# Side-chain changes in a minibinder against a ChsH2 OB-fold protein

The target is a ChsH2 C-terminal OB-fold domain-containing protein from Sphingomonadales.

Target sequence: MSGPELHWRTALGEGKFLLQRAPDGTAVFPPRIAVPGTGAGSLEWFEACGLGTVYSLSWITRRAPAEPYNVALIDLDEGARLMSRVEATDADSLMIGMRVEAFIEGTGDDAILLFRPAEGGA

Starting binder sequence: GKKEIIEELLEVLKELIESENFSDFEFRQFLDIAKEVMKEDGFSKKEIDEFLSFLKKIFKMAAKFNKNQ

This is the structural model for those sequences.
Amino acid sequence: MSGPELHWRTALGEGKFLLQRAPDGTAVFPPRIAVPGTGAGSLEWFEACGLGTVYSLSWITRRAPAEPYNVALIDLDEGARLMSRVEATDADSLMIGMRVEAFIEGTGDDAILLFRPAEGGA
Amino acid sequence: GKKEIIEELLEVLKELIESENFSDFEFRQFLDIAKEVMKEDGFSKKEIDEFLSFLKKIFKMAAKFNKNQ
Repeated sequence: MSGPELHWRTALGEGKFLLQRAPDGTAVFPPRIAVPGTGAGSLEWFEACGLGTVYSLSWITRRAPAEPYNVALIDLDEGARLMSRVEATDADSLMIGMRVEAFIEGTGDDAILLFRPAEGGA
Repeated sequence: GKKEIIEELLEVLKELIESENFSDFEFRQFLDIAKEVMKEDGFSKKEIDEFLSFLKKIFKMAAKFNKNQ
């Protein structure tokens, strides 16, 4: 596990969803290794707003009566894309283009970044 | 069944590769998902270990071709 990845997971365990920002302002994810000795490649950490849009949605069958598991690619409002899962009480309501918000389930080493339908999706 | 789950997991991996969302980070995240789903759906430890080993070999081959990322 790289140093930036460890930093990201540690922050997640403290309830903080971080992204990196390149010098040109571009949001970066997944966490990348800072290149020692080069000022041009520096990445700065910042806290994500947590809002995004479902870019893709894939389903994995589960043994009955379990609900199907989904794997989602989420386009964050900051411009970065990441892999997660969208939790909803009705799996049939999930769709590409849906507005979602991040939440963190668990603490410490057990923390996981998940998404749920955002209010007022429309 | 178990065969459908394996096929669906391989389809997720294919989508990650095709969407260019396939770094060390995403691969480890995918392995955690596969392990969790397989455990909860009654795969044995041997079945899980064999599938994860197979996935790691695929990733190692892909990483070798993309050394300069």

None of these binders has been made or assayed, and all structures and effects on binding are predictions.

## Helix 1 and the start of helix 2

The first design mutates binder Glu8 to Gln and Val12 to Tyr in helix 1, and Phe25 to Gln in helix 2. It ranks far lower than the start. Originally, Glu8 hydrogen-bonds to target Thr61, Val12 rests against target Ile60 and Val71, and Phe25 sits among target Glu5, Trp8, Phe29, Pro30 and Pro31. The mutant cannot be placed reliably on the target, so its contacts cannot show which change is responsible.

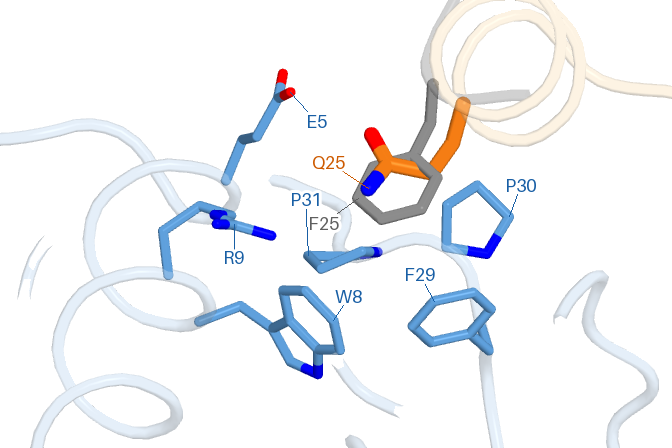
Phe25 to Gln beside target Trp8, Phe29, Pro30 and Pro31, with the old side chain gray, the new one orange and target residues blue. Only one of the repeated predictions is pictured each time, with dashes for its possible hydrogen bonds; the text counts only contacts that most of the models share.

Again from the start, Leu16 to Asn in helix 1 is combined with Phe25 to Tyr and Glu26 to Arg in helix 2. Predicted affinity falls. Polar Asn16 only grazes target Met83, against which leucine packed. Tyr25 keeps the neighbors of the original ring, but Arg26 leaves target Pro30 for Leu73 and Met83, and the binder shifts. Lost hydrophobic contact at position 16 is one plausible cost.

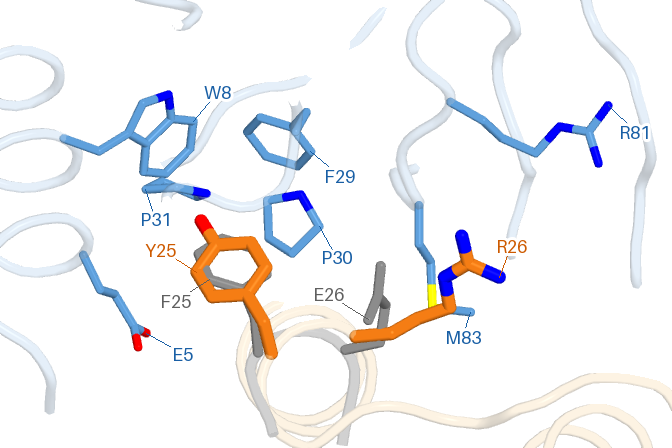
Phe25 to Tyr and Glu26 to Arg near target Trp8, Phe29, Pro30 and Met83.

Pairing Leu16 to Trp with Phe25 to Tyr is computed to be strongly unfavorable. Trp16 still reaches target Met83, but Tyr25 retains only target Trp8, and distant binder Asp41 loses its salt bridge to target Arg62. Because tyrosine kept its contacts in the previous design, the bulky indole may be altering how the helices sit.

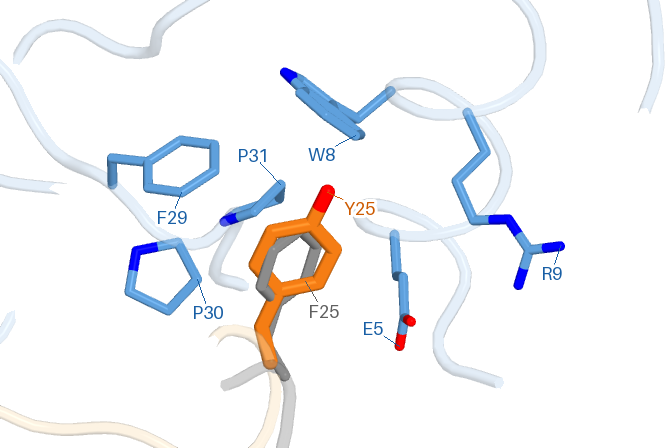
Phe25 to Tyr with target Glu5, Trp8, Arg9 and Phe29 through Pro31.

## The face of the target strands

Val12 to Ala and Glu15 to Met in helix 1, with Ser19 to Asn in the connecting loop, are expected to enhance affinity. Where Glu15 hydrogen-bonded to target Ser58, Met15 lies across target Ser56, Leu57, Ser58 and Val71. Ala12 keeps contact with target Val71 and bonds to Ser58 through its own backbone, suggesting a closer approach of the helix. Asn19 packs against target Leu73 and hydrogen-bonds to Arg81, both scarcely reached by serine. Binder Glu26 also takes over from Gln29 in bonding to the backbone of target Met83. All three mutations are carried forward as the running best.

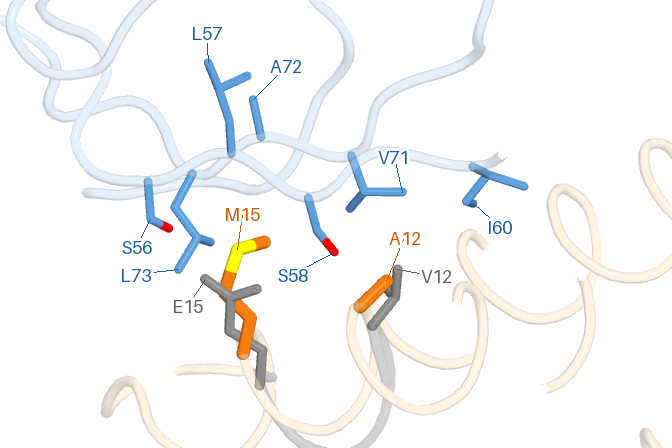
Glu15 to Met and Val12 to Ala facing target Ser56, Leu57, Ser58 and Val71.

On this background, a design with Glu11 to Asn, Ala12 to Ile and Met15 to Leu, all in helix 1, ranks worse. Position 11 has little contact in either form. Ile12 packs against target Ser58, Ile60 and Val71 but lacks the backbone hydrogen bond, while Leu15 merely brushes the strands. Branched leucine may be unable to follow the surface as flexible methionine does.

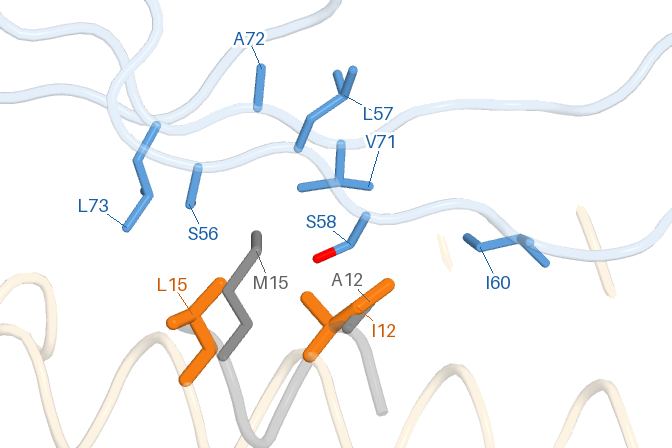
Met15 to Leu and Ala12 to Ile facing target Ser56, Ser58, Ile60 and Val71.

With Leu16 to Phe and Glu26 to Asp, predicted affinity falls sharply. Phe16 keeps the contacts of leucine with target Val71, Leu73 and Met83 and adds Ser58, but binder Ala12 and Met15 both lose target Val71. The shorter Asp26 still bonds to the backbone of target Met83 yet no longer reaches Phe29. The ring may make room for itself at the expense of its neighbors.

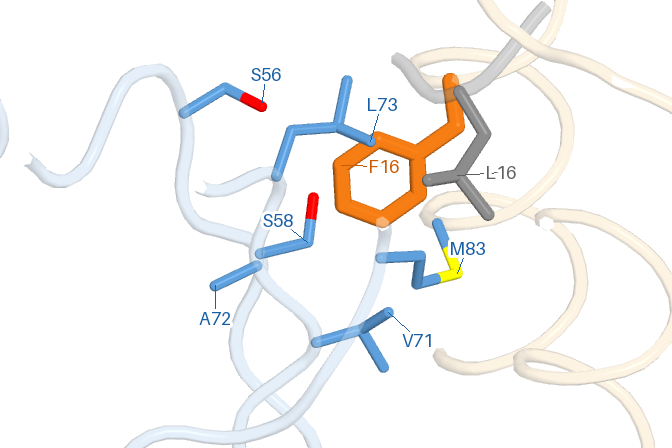
Leu16 to Phe among target Ser58, Val71, Leu73 and Met83.

Two helix 2 mutations, Gln29 to Met and Val37 to Tyr, are together expected to reduce affinity. Met29 packs against target Met83, which glutamine hardly touched. Tyr37 keeps target Tyr69, adds Ile60 and hydrogen-bonds to the Asn70 backbone. However, packing is lost between binder Glu26 and target Met83, and between binder Ile33 and target Tyr69, so the new contacts may displace more useful ones.

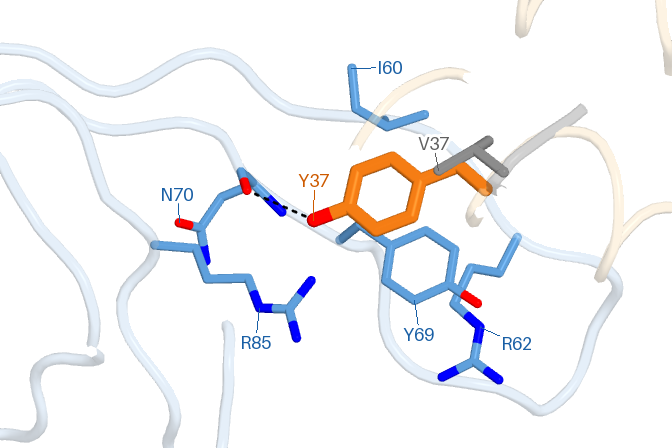
Val37 to Tyr beside target Ile60, Tyr69 and Asn70.

Met15 to Ile, Leu16 to Ile and Gln29 to Glu give a design that ranks lower. Ile15 only skims the strand that methionine covered, and Ile16 loses target Val71 while keeping Leu73 and Met83. Glu29 gains a salt bridge to target Arg9, apparently too little compensation. Like leucine, isoleucine seems to lack the reach needed at position 15, despite being hydrophobic.

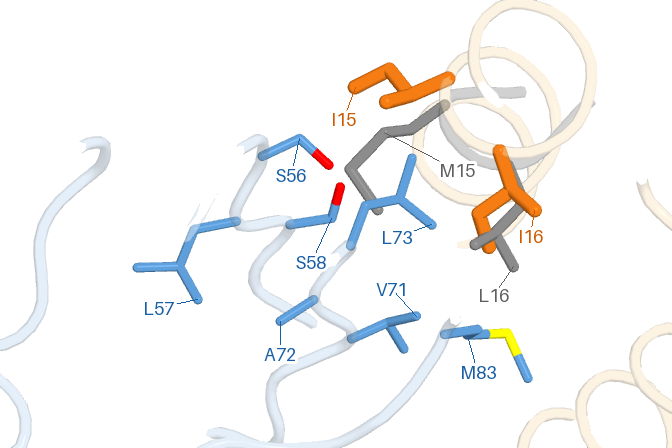
Met15 to Ile and Leu16 to Ile near target Ser56, Ser58, Val71, Leu73 and Met83.

Ala12 to Ile, now paired with Arg28 to Thr in helix 2, is computed to be unfavorable. Ile12 again trades a backbone hydrogen bond for packing against target Ser58 and Ile60, while binder Met15 loses target Ser56, Leu57 and Ser58. Thr28 gives up the salt bridge from arginine to target Glu5. Bulk at position 12 may lift Met15 off the strand, although the two mutations are not separated.

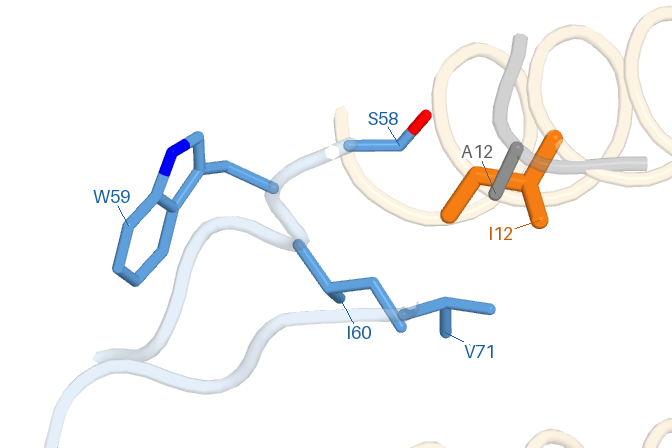
Ala12 to Ile beside target Ser58, Trp59, Ile60 and Val71.

## The Trp8 patch, the Met83 backbone and flanking contacts

Mutating Glu8 to Gly and Glu26 to Arg is expected to reduce affinity greatly. Glycine loses the packing along target Trp59, Ile60 and Thr61 and the hydrogen bonds to Thr61, and it generally destabilizes helices. Arg26 bonds to the target backbone at Arg81 instead of Met83. The binder shifts and its Met15 leaves the strand, consistent with weakened anchoring on both helices.

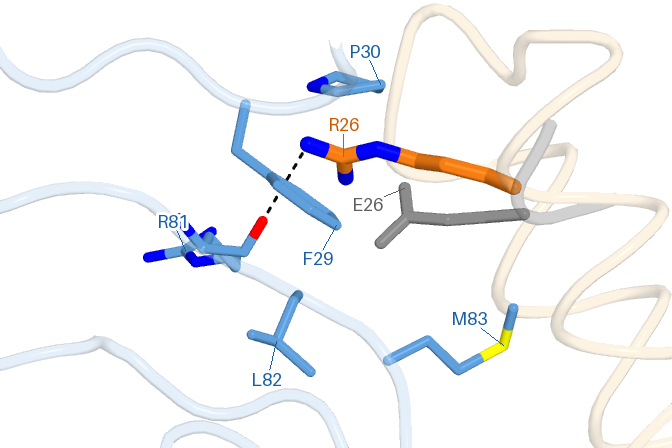
Glu26 to Arg with target Phe29, Arg81, Leu82 and Met83.

The next design combines Glu4 to Leu, near the start of helix 1, with Ala12 to Thr and Phe25 to Asn, and it ranks worse. Leu4 makes a new contact with target Thr61, and Thr12 hydrogen-bonds to target Ser58 while keeping Val71. Asn25, however, only grazes target Glu5, vacating the patch formed with Trp8, Arg9, Phe29, Pro30 and Pro31. A small amide is probably a poor substitute for a ring against these aromatic and proline surfaces.

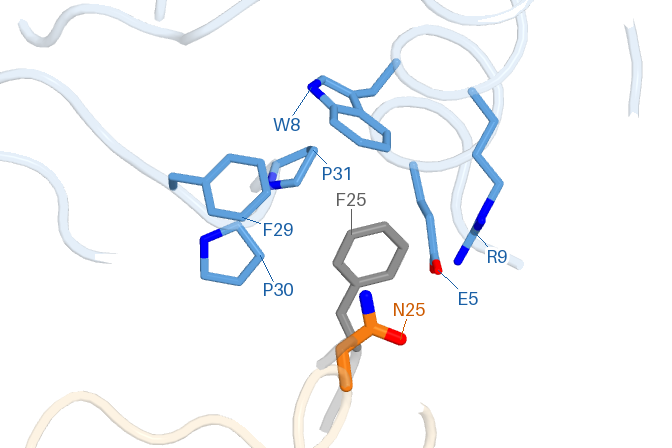
Phe25 to Asn facing target Glu5, Trp8, Phe29, Pro30 and Pro31.

Predicted affinity falls steeply with Phe25 to Glu, Glu26 to Lys and Glu40 to Arg. Glu25 keeps only target Pro30, and Lys26 loses the backbone bond to target Met83. Farther along helix 2, Arg40 exchanges a salt bridge to target Arg62 for bridges to Glu87 and Glu105, but lies near the like charge of target Arg85. The binder shifts, and the new ion pairs seem unable to offset the losses.

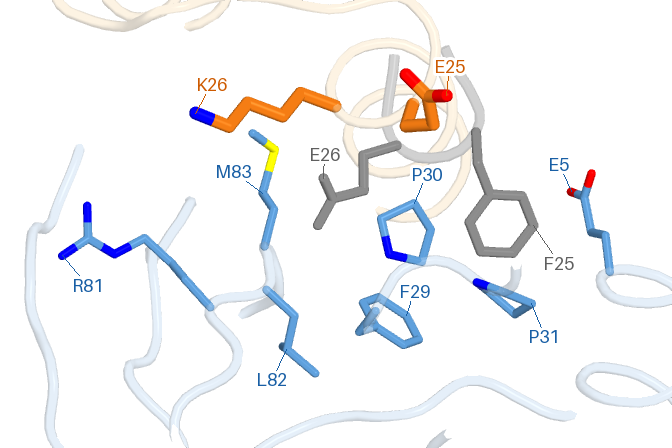
Phe25 to Glu and Glu26 to Lys near target Phe29, Pro30, Arg81 and Met83.

Leu16 to Phe with Asp41 to Asn ranks far below the running best. Phe16 touches the same target residues as leucine, but binder Ala12 again loses target Val71, and binder Glu26 loses target Phe29. Neutral Asn41, on helix 2, still bonds to the backbone of target Arg63 but forfeits the salt bridge to Arg62. Both crowding and the missing charge could contribute.

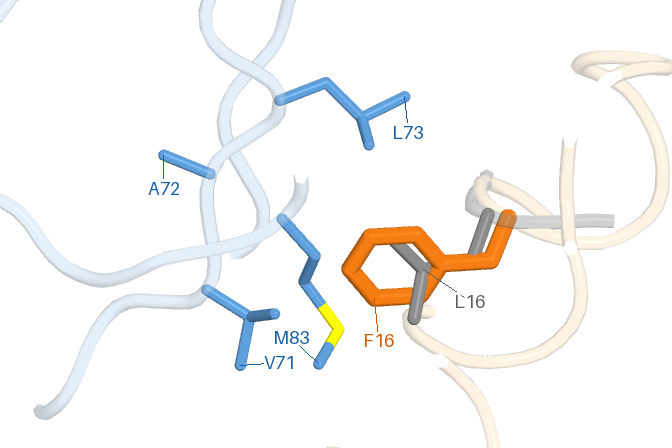
Leu16 to Phe beside target Val71, Ala72, Leu73 and Met83.

The loop mutation Ser23 to His, together with Glu26 to Lys, is computed to be highly unfavorable. His23 contacts target Pro30 as serine did. Lys26 loses the packing against target Phe29 and the hydrogen bond to the Met83 backbone. With other contacts unchanged, position 26 is the likelier cause: a carboxylate can accept a hydrogen bond from a backbone amide, whereas charged lysine cannot.

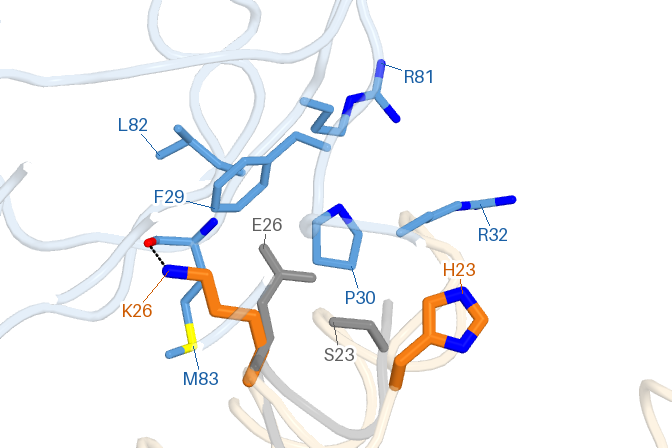
Glu26 to Lys and Ser23 to His with target Phe29, Pro30, Arg32, Arg81 and Met83.

## The Ile60 to Arg63 segment and neighboring strands

Ile5 to Met and Glu8 to Asp, both in helix 1, yield a design that ranks higher. Ile5 had only marginal contact, whereas the longer Met5 reaches target Arg62. Asp8 preserves the hydrogen bonds to target Thr61 and the packing against Trp59 and Ile60. Binder Val37 and Asp41 also gain packing against target Arg62, suggesting that this loop settles more snugly against both helices. Both mutations join the running best.

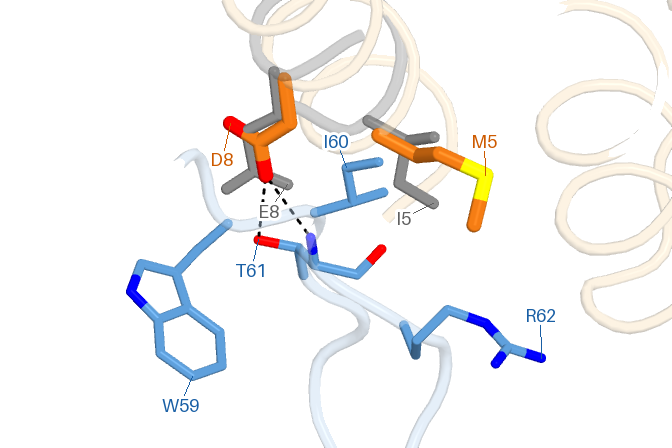
Glu8 to Asp and Ile5 to Met along target Trp59, Ile60, Thr61 and Arg62.

Adding Glu26 to Arg, Phe30 to Met and Asp41 to Asn in helix 2 is expected to reduce affinity by a wide margin. Arg26 again bonds to the target backbone at Arg81 in place of Met83, and binder Asn19 loses its own bond to target Arg81. Met30 scarcely reaches target Met83, against which the ring packed, and Asn41 lacks the salt bridge to target Arg62. Removing acidic groups probably suits these arginine-bearing surfaces poorly.

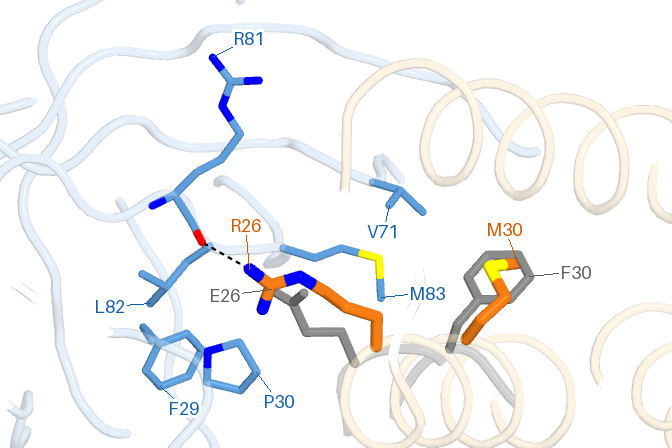
Glu26 to Arg and Phe30 to Met near target Phe29, Val71, Arg81 and Met83.

With Arg28 to Asp and Val37 to Leu, predicted affinity rises. Leu37 keeps target Arg62 and Tyr69 and extends to Ile60, without the losses elsewhere seen in the Tyr37 design. Asp28 abandons the salt bridge to target Glu5 and finds no stable partner, so that bridge appears dispensable here. Fuller packing at position 37 is the visible gain, though neither mutation is examined alone. Both are retained.

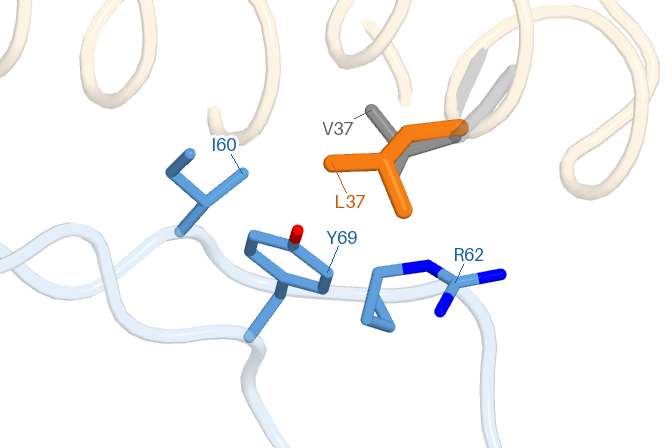
Val37 to Leu among target Ile60, Arg62 and Tyr69.

Phe30 to Tyr with Glu40 to Asp leaves predicted affinity essentially unchanged. Tyr30 keeps target Met83 and adds Val71, while the shorter Asp40 loses the salt bridge to target Arg62 but still bonds to Arg63 through its own backbone. The gain and loss may cancel, or both may be minor. Neither mutation is kept.

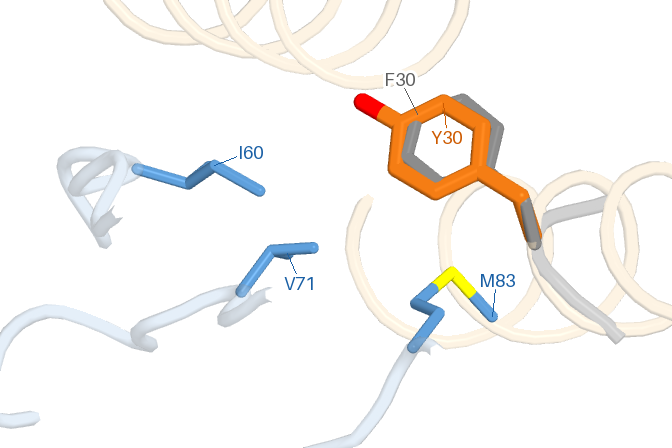
Phe30 to Tyr beside target Ile60, Val71 and Met83.

## The interface as a whole

The best design overall carries Ile5 to Met, Glu8 to Asp, Val12 to Ala, Glu15 to Met, Ser19 to Asn, Arg28 to Asp and Val37 to Leu. It ranks far higher than the start, and its interface is predicted with confidence.

Final binder sequence: GKKEMIEDLLEALKMLIENENFSDFEFDQFLDIAKELMKEDGFSKKEIDEFLSFLKKIFKMAAKFNKNQ

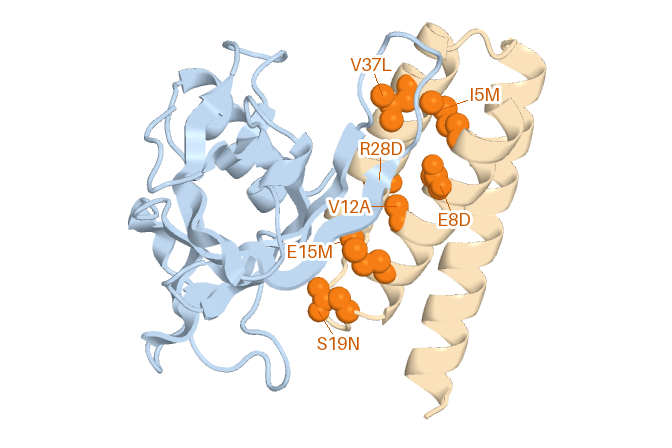
The final complex, with the target pale blue, the binder pale orange and side chains that differ from the start as orange spheres.

Because the mutations come in groups, preferences at single positions are inferences. Across the target strands, the predictions favor a small residue at binder position 12, long, unbranched methionine at 15, leucine at 16 and a hydrogen-bonding amide at 19. On helix 2, they favor phenylalanine at 25 against target Trp8 and Phe29 through Pro31, and glutamate at 26 on the backbone of target Met83. Around target Ile60 to Arg63, they favor methionine at binder position 5, leucine at 37 and aspartate at 8 and 41. Binder positions 28, 30 and 40 appear more tolerant.

The predictions argue against positive charge at binder position 26, non-aromatic polar residues at 25, aromatic bulk at 16, branching at 15, enlarging Ala12 and neutralizing Asp41. Above all, they favor side chains that add contact with the target while leaving these anchors in place.